# Nanobody design against a Corynebacterium YdhG-like domain-containing protein

Target sequence: MAARRTPEQKVADNLAMAREKMDSWPTPYPEVARQLHEAVMAVDDGLQARLWYGGVGYARSHSDPVLLFYRVDEDLMSVGVTERSNITAEGPSQLTEAAWYLHAEQAPVTDATIEHVQAIVRRAGDDVRIP

Starting nanobody: QVQLQESGGGTVQPGGSLKLSCSAAPEPGIRIVAMGWFRQAPGQEREFVAGILLRFGFTYYADSVKGRFTISRDNAMNAVYLQMNSVKAEDTAVYYCAATERDGTGDSPSDYAYWGQGTQVTVSS

Here is the predicted structure of the unmutated complex.
């Protein structure tokens, strides 16, 4: 009996569970999360979403470390990158900008918010596929 | 290649409290990224209870224990704790500590490579 999931099945299952997690968050975050997901995938459709320790994470494959994540705790969304991303310090500061709070009172979030997330995705990945 | 030791199990009355401990002894070169607690009652599958992503300190819980149990860690000791409050008869089970060096979802037994031998928690009057 060798009923192992294929990599494609794992990716699809992981995405389904991530979407279920997004839908579980308080309003307006389910729709905000769907917007962020679309924004991420528009920059790099090779990234794969999964549940990640109570939030949603994006990685290059189902077995690779998460590079970018978001999660909702106590009605506040956090967006961040991990140390496994390619983001480095800008300018003379040695600090890497790696985490942001998203204060969304209503959906949809602004175009500026979407553009900011997409800029983060571009900086975080070293294998970005641009359409 | 990671030794896990649980302690703190025992008998507790309904509504009472108990604190479980788990210490990890990884071999050199092994970095534990997450630890968690699972439990198994007789005739049931092992189920997720609580977990922590160590680098970020993110905690997460099964719905059945949310608000009653708290996971915490001691980085200096490579240890995690499960504070169990307001325990119910349904919490009776063998509790297992688990650890992983790989990034996963965090709530599946298959995400974890290393397991303790378990400690019994019995909720009874």
């Amino acid at each position: 009996m060798a009923a192992r999931r294929t990599p494609e099945q794992k990716v699809a299952d992981n995405l389904a569970m991530a979407r279920e997690k997004m839908d579980s968050w308080p309003t307006p975050y389910p729709e905000v999360a769907r917007q962020l997901h679309e924004a991420v995938m528009a920059v790099d459709d090779g990234l794969q979403a999964r549940l990640w320790y109570g939030g949603v994470g994006y990685a290059r494959s189902h077995s690779d470390p998460v590079l970018l994540f978001y999660r909702v705790d106590e009605d506040l969304m956090s967006v961040g990158v991990t140390e496994r991303s390619n983001i480095t310090a800008e300018g003379p500061s040695q600090l890497t900008e790696a985490a942001w709070y998203l204060h969304a009172e209503q959906a949809p979030v602004t175009d500026a918010t979407i553009e900011h997330v997409q800029a983060i995705v571009r900086r975080a990945g070293d294998d970005v596929r641009i359409p | 290649q990671v030794q896990l030791q649980e302690s703190g199990g025992g008998t507790v009355q309904p509504g009472g409290s108990l604190k479980l401990s788990c210490s990890a002894a990884p071999e050199p070169g092994i970095r534990i990224v997450a630890m968690g607690w699972f439990r198994q009652a007789p005739g049931q599958e092992r189920e997720f209870v609580a977990g922590i992503l160590l680098r970020f300190g993110f905690t997460y819980y099964a719905d059945s224990v949310k608000g009653r149990f708290t996971i915490s860690r001691d980085n200096a000791m490579n240890a995690v704790y499960l504070q169990m409050n307001s325990v119910k008869a349904e919490d009776t089970a063998v509790y297992y500590c688990a650890a992983t060096e790989r990034d996963g979802t965090g709530d599946s037994p298959s995400d974890y490579a290393y397991w303790g031998q378990g400690t019994q928690v019995t909720v009874s009057s």

All structures and binding effects described here were computed, not measured, and would need experiments to confirm them.

## CDR2 and CDR3 around target Leu51, Trp52 and Tyr53

The first design changed the nanobody's Leu53 to His and Asp107 to Glu (numbered sequentially along the chain). Leu53, in CDR2, lay against target Trp52 and Tyr53, while Asp107, in CDR3, grazed target Leu51. The design was predicted to bind better, and both replacements were kept. His53 touched only Tyr53, Glu107 brushed target Lys21, Leu51 and Gly54, and binder Gly104 gained a backbone hydrogen bond to Tyr53. That bond may have helped, but neither replacement could be credited alone.

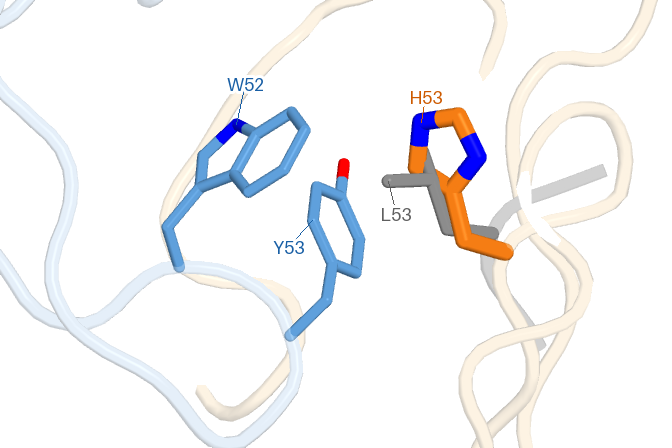
Leu53 to His beside Trp52 and Tyr53, with the old side chain gray, the new one orange and target residues blue. Each close-up shows one of several predicted models, with close polar atoms joined by dashes; the text goes by what most predictions agree on, which may be fewer bonds.

Next came Thr105 to Val in CDR3. The threonine rested on target Leu51, and its backbone hydrogen-bonded to that of target Tyr53. This design came out far behind in the prediction and could not be placed reliably on the target. Valine has nearly the same branched shape, with a methyl in place of the hydroxyl, and the contacts did not explain so large a loss.

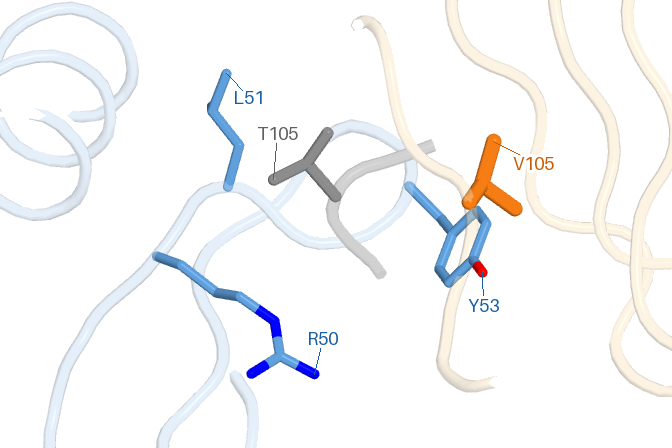
Thr105 to Val, overlaid on the earlier pose, with target Arg50, Leu51 and Tyr53.

Phe58 to Pro was paired with Gly104 to Ser. In CDR2, Phe58 sat against target Trp52, Phe69 and Arg71, while Gly104 bonded to target Tyr53. The pair heavily underperformed in silico, leaving the binding mode uncertain. Proline removes both an aromatic ring and a backbone NH, and serine may have restricted the CDR3 backbone, so either could have been responsible.

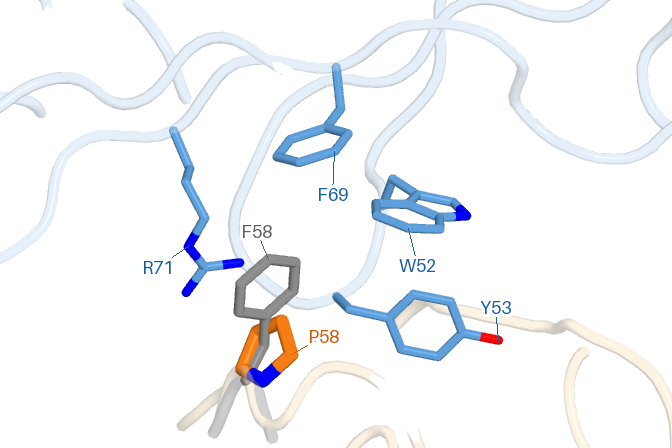
Phe58 to Pro, overlaid on the earlier pose, with target Trp52, Tyr53, Phe69 and Arg71.

Another design combined Phe56 to Asp and Tyr60 to Gly in CDR2. Phe56 contacted target Trp52 and Thr82, and Tyr60 covered target Tyr53 and Gly54. It was expected to be a much weaker binder. No dependable complex emerged, probably because the replacements stripped away much of the surface that met the target's aromatic rings.

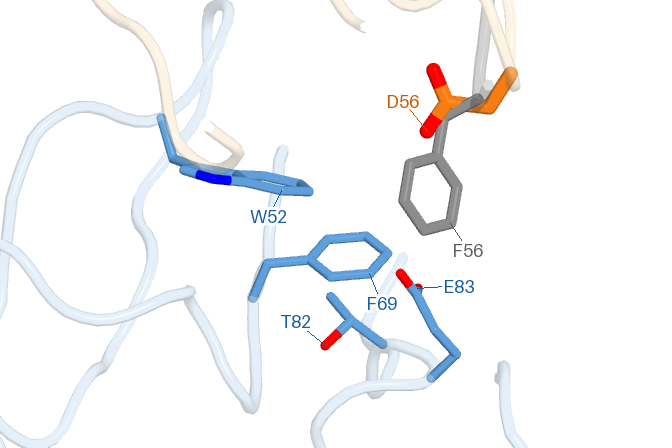
Phe56 to Asp, overlaid on the earlier pose, with target Trp52, Phe69, Thr82 and Glu83.

Thr105 to Met changed the CDR3 residue that leaned on target Leu51 and paired with the Tyr53 backbone. It outperformed the best design so far in silico and was carried forward. Met105 kept both interactions and also reached target Met17 and Arg50. Its long, flexible, unbranched side chain probably covered surface beyond the reach of threonine or valine.

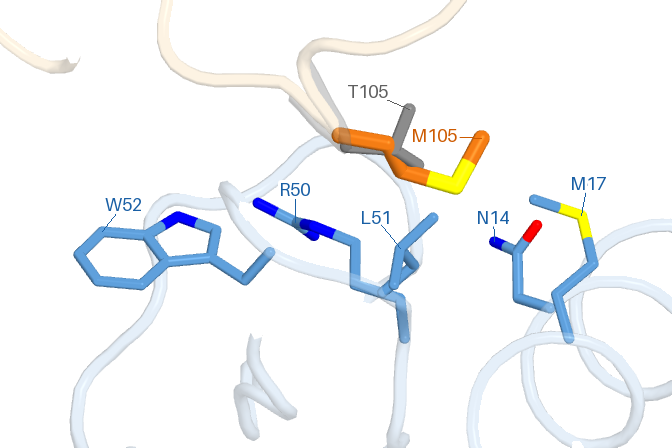
Thr105 to Met among target Asn14, Met17, Arg50, Leu51 and Trp52.

## The target's Arg50 and the neighboring aromatic patch

Asp103 to Ser and Gly106 to Tyr were made together in CDR3. Asp103 formed a salt bridge with target Arg50, hydrogen-bonded to Trp52 and the Val66 backbone, and nestled against Trp52 and Pro65. Gly106 only skimmed target Tyr53. The design was predicted to bind far worse, with no reliable placement. Serine lacks aspartate's charge and reach, which may explain the loss, although the bulky tyrosine could also have interfered.

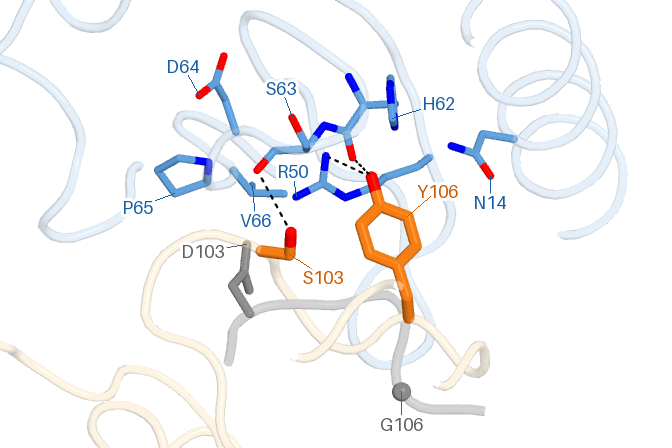
Asp103 to Ser and Gly106 to Tyr, with target Asn14, Arg50 and His62 through Val66.

Asp103 to Ser was then combined with Gly106 to Ala, again altering the partner of target Arg50 and the glycine near target Tyr53. This too came out far behind in the prediction, without a trustworthy structure. A much smaller residue at 106 brought no rescue, which pointed toward the loss of Asp103, though the loop might also have needed glycine.

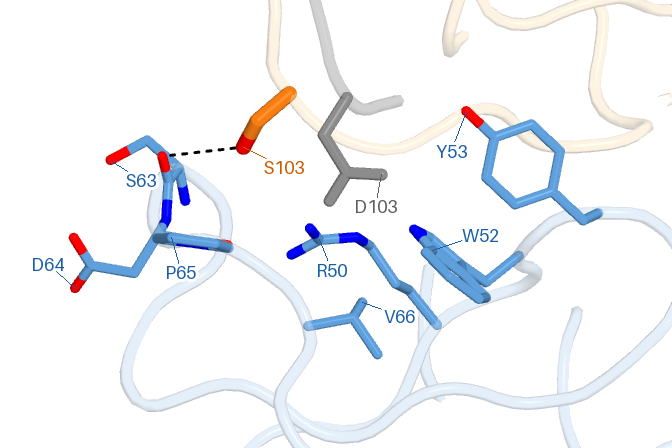
Asp103 to Ser with target Arg50, Trp52, Pro65 and Val66.

The following design carried Ala34 to Val and Met105 to Trp. Ala34, in CDR1, touched target Tyr53, and the Met105 side chain lay along target Met17, Arg50 and Leu51. The result was expected to be a far weaker binder, and its contacts could not be assigned. Both replacements added bulk, so crowding at either site was plausible.

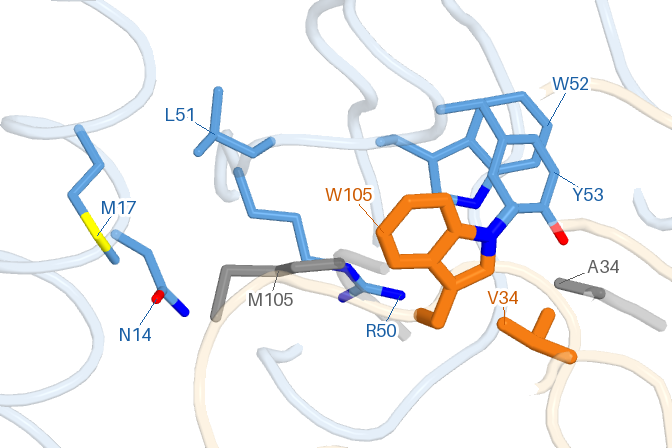
Met105 to Trp and Ala34 to Val, with target Asn14, Met17 and Arg50 through Tyr53.

Phe58 to Asp and Asp103 to Glu altered the ring facing target Trp52, Phe69 and Arg71 and the carboxylate facing target Arg50. In silico, the design underperformed by a wide margin and had no well-defined position. Glutamate keeps the charge, but its extra carbon may have misaligned the hydrogen bonds. Putting a charge against the target's aromatic rings could have been just as costly.

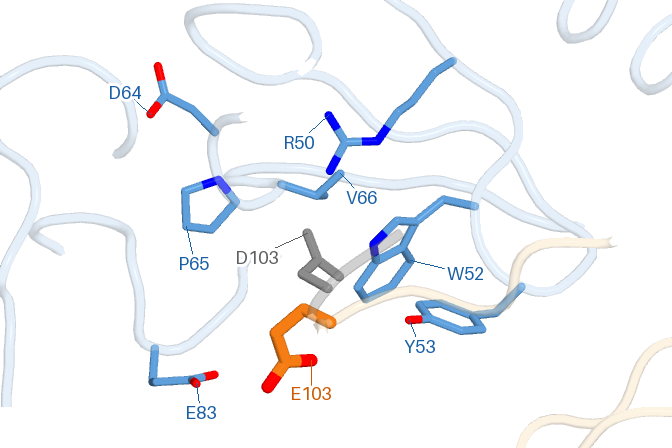
Asp103 to Glu, overlaid on the earlier pose, with target Arg50, Trp52, Pro65 and Val66.

Asp103 to Tyr, made alone, replaced the side chain bonded to target Arg50, Trp52 and Val66. Binding was predicted to be far worse, and no convincing complex was found. Here the loss could be traced to position 103, where a large, neutral ring presumably could not reproduce the salt bridge and hydrogen bonds of a compact carboxylate.

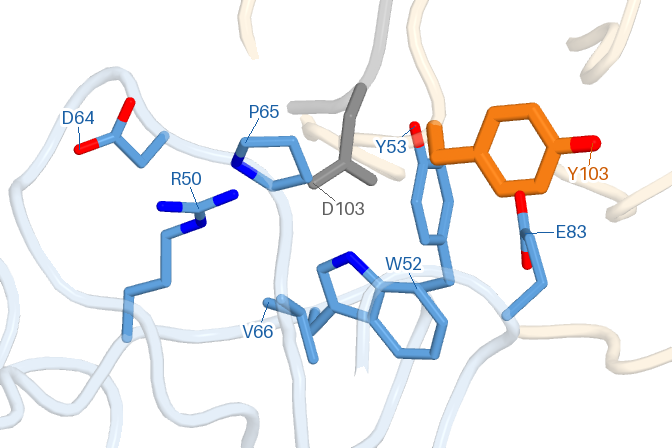
Asp103 to Tyr, overlaid on the earlier pose, with target Arg50, Trp52, Pro65 and Val66.

In CDR2, His53 to Trp changed a residue resting on target Tyr53. The design came out far behind the best design so far in the prediction, and its interface remained unresolved. Leucine and histidine had both been accommodated, suggesting that tryptophan was too large for the space.

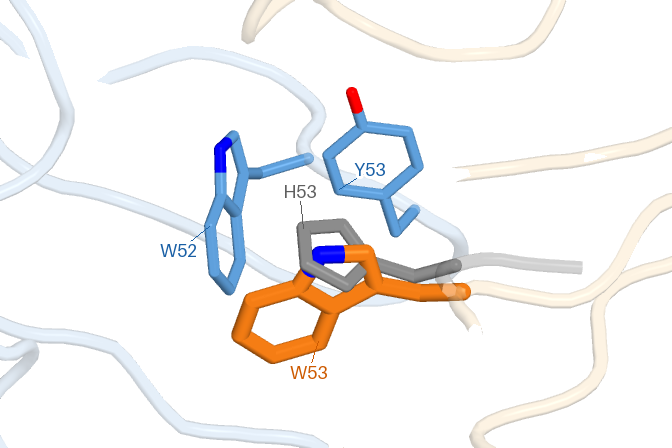
His53 to Trp beside target Trp52 and Tyr53.

Asp103 to Gly and Gly104 to Ser changed CDR3 neighbors, the first bonded to target Arg50, Trp52 and Val66, the second to target Tyr53. This design was expected to be a much weaker binder and gave no credible pose. Loss of the carboxylate fitted the other results at 103, although Ser104 may have contributed.

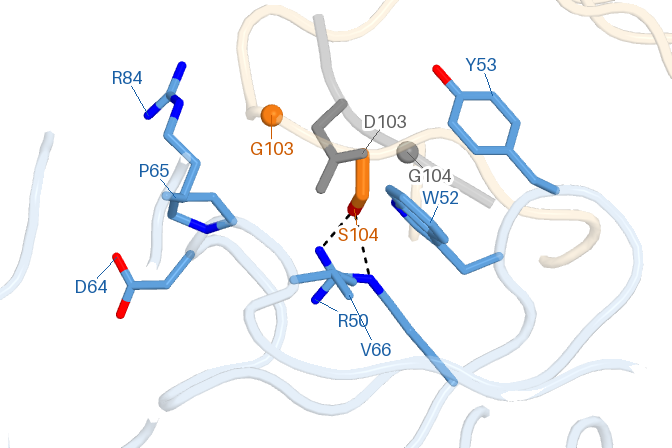
Asp103 to Gly and Gly104 to Ser, with target Arg50, Trp52, Tyr53 and Val66.

## CDR2 near target Phe69 and the periphery of the loops

Leu54 to Ile in CDR2 and Pro109 to Val in CDR3 involved residues with no lasting contact with the target. The design came out ahead in the prediction, and both replacements were kept. Neither new residue engaged the target consistently, so the contacts did not explain the gain. An indirect effect on loop shape was possible.

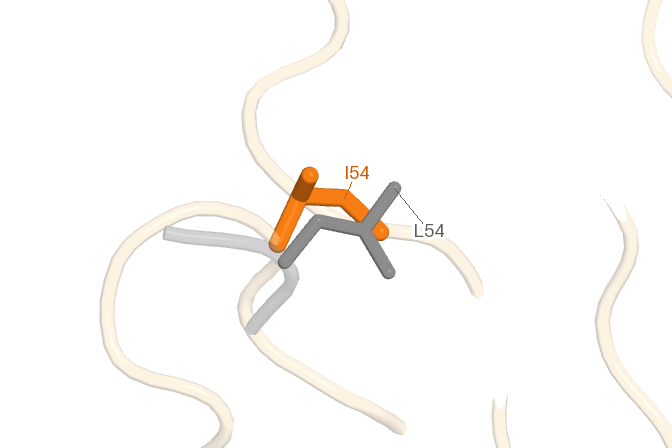
Leu54 to Ile, with no target residue near enough to be drawn.

Phe56 to Asp was next paired with Thr59 to Glu. At this stage Phe56 lay against target Trp52, Phe69 and Thr82, and the Thr59 backbone hydrogen-bonded to target Arg71. The design was predicted to bind much worse and could not be positioned with confidence. Both designs with Asp56 had fared poorly, suggesting that this largely nonpolar site disfavored a small charged residue, but neither isolated it.

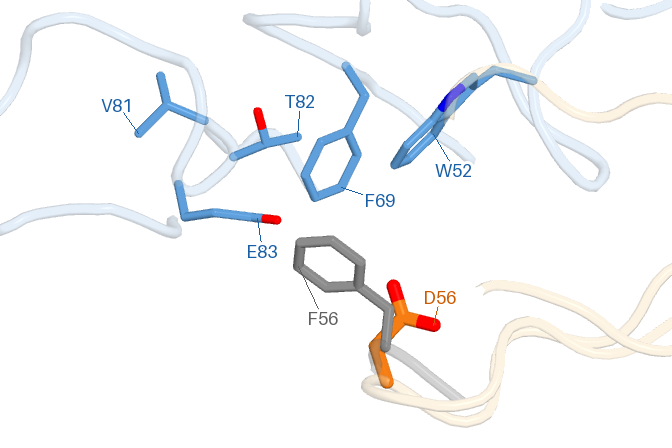
Phe56 to Asp, overlaid on the earlier pose, with target Trp52, Phe69, Val81 and Thr82.

Phe56 to Trp was combined with Glu101 to Asp. Phe56 touched target Trp52, Phe69 and Thr82, whereas Glu101, in CDR3, had no regular partner on the target. The pair outperformed the best design so far in silico and was retained. Trp56 met Trp52 and Phe69 but not Thr82. Elsewhere, binder His53 gained contact with target Trp52, and Glu107 lost contact with target Leu51. The broader ring may have suited the aromatic patch, although Asp101 could have helped indirectly.

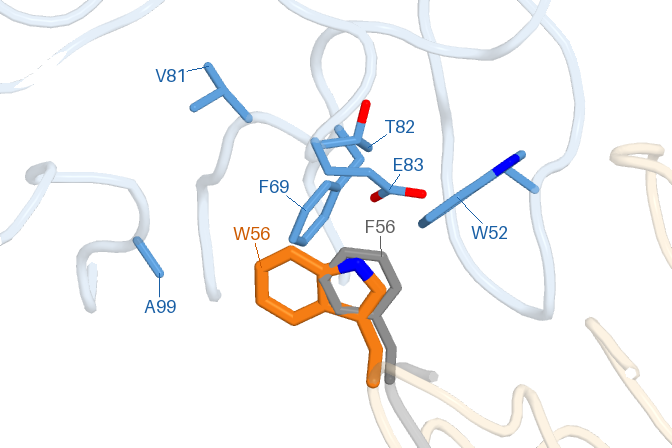
Phe56 to Trp with target Trp52, Phe69, Val81, Thr82, Glu83 and Ala99.

## The whole interface

That design was the best overall and was expected to be a far stronger binder than the starting nanobody. It carried Leu53 to His, Leu54 to Ile, Phe56 to Trp, Glu101 to Asp, Thr105 to Met, Asp107 to Glu and Pro109 to Val.

Final nanobody: QVQLQESGGGTVQPGGSLKLSCSAAPEPGIRIVAMGWFRQAPGQEREFVAGIHIRWGFTYYADSVKGRFTISRDNAMNAVYLQMNSVKAEDTAVYYCAATDRDGMGESVSDYAYWGQGTQVTVSS

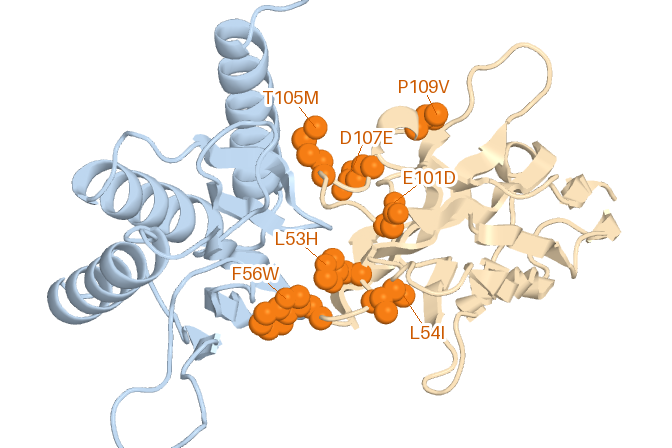
The final complex, with the target pale blue, the binder pale orange and side chains that differ from the start as orange spheres.

The predictions favored a binder that surrounded target Trp52 and Tyr53. In CDR2, this meant aromatic residues at 56 and 58 against Trp52 and Phe69, Tyr60 over Tyr53, and a medium-sized residue such as histidine at 53. Binder Arg55, never varied, added a salt bridge to target Glu83, and the small Ala34 of CDR1 sat against Tyr53.

In CDR3, they favored aspartate at 103 for its bonds to target Arg50, Trp52 and Val66, and a flexible methionine at 105, which in the final complex lay along target Asn14, Arg50 and Leu51. The backbones of Gly104 and Met105 hydrogen-bonded to target Tyr53.

The clearest things to avoid, from single replacements, were tryptophan at 53, tyrosine at 103 and valine at 105. With less certainty, because the changes came in pairs, the predictions also argued against any other departure from Asp103, removing the CDR2 aromatic rings, replacing Gly104 or Gly106, and enlarging Ala34 or Met105.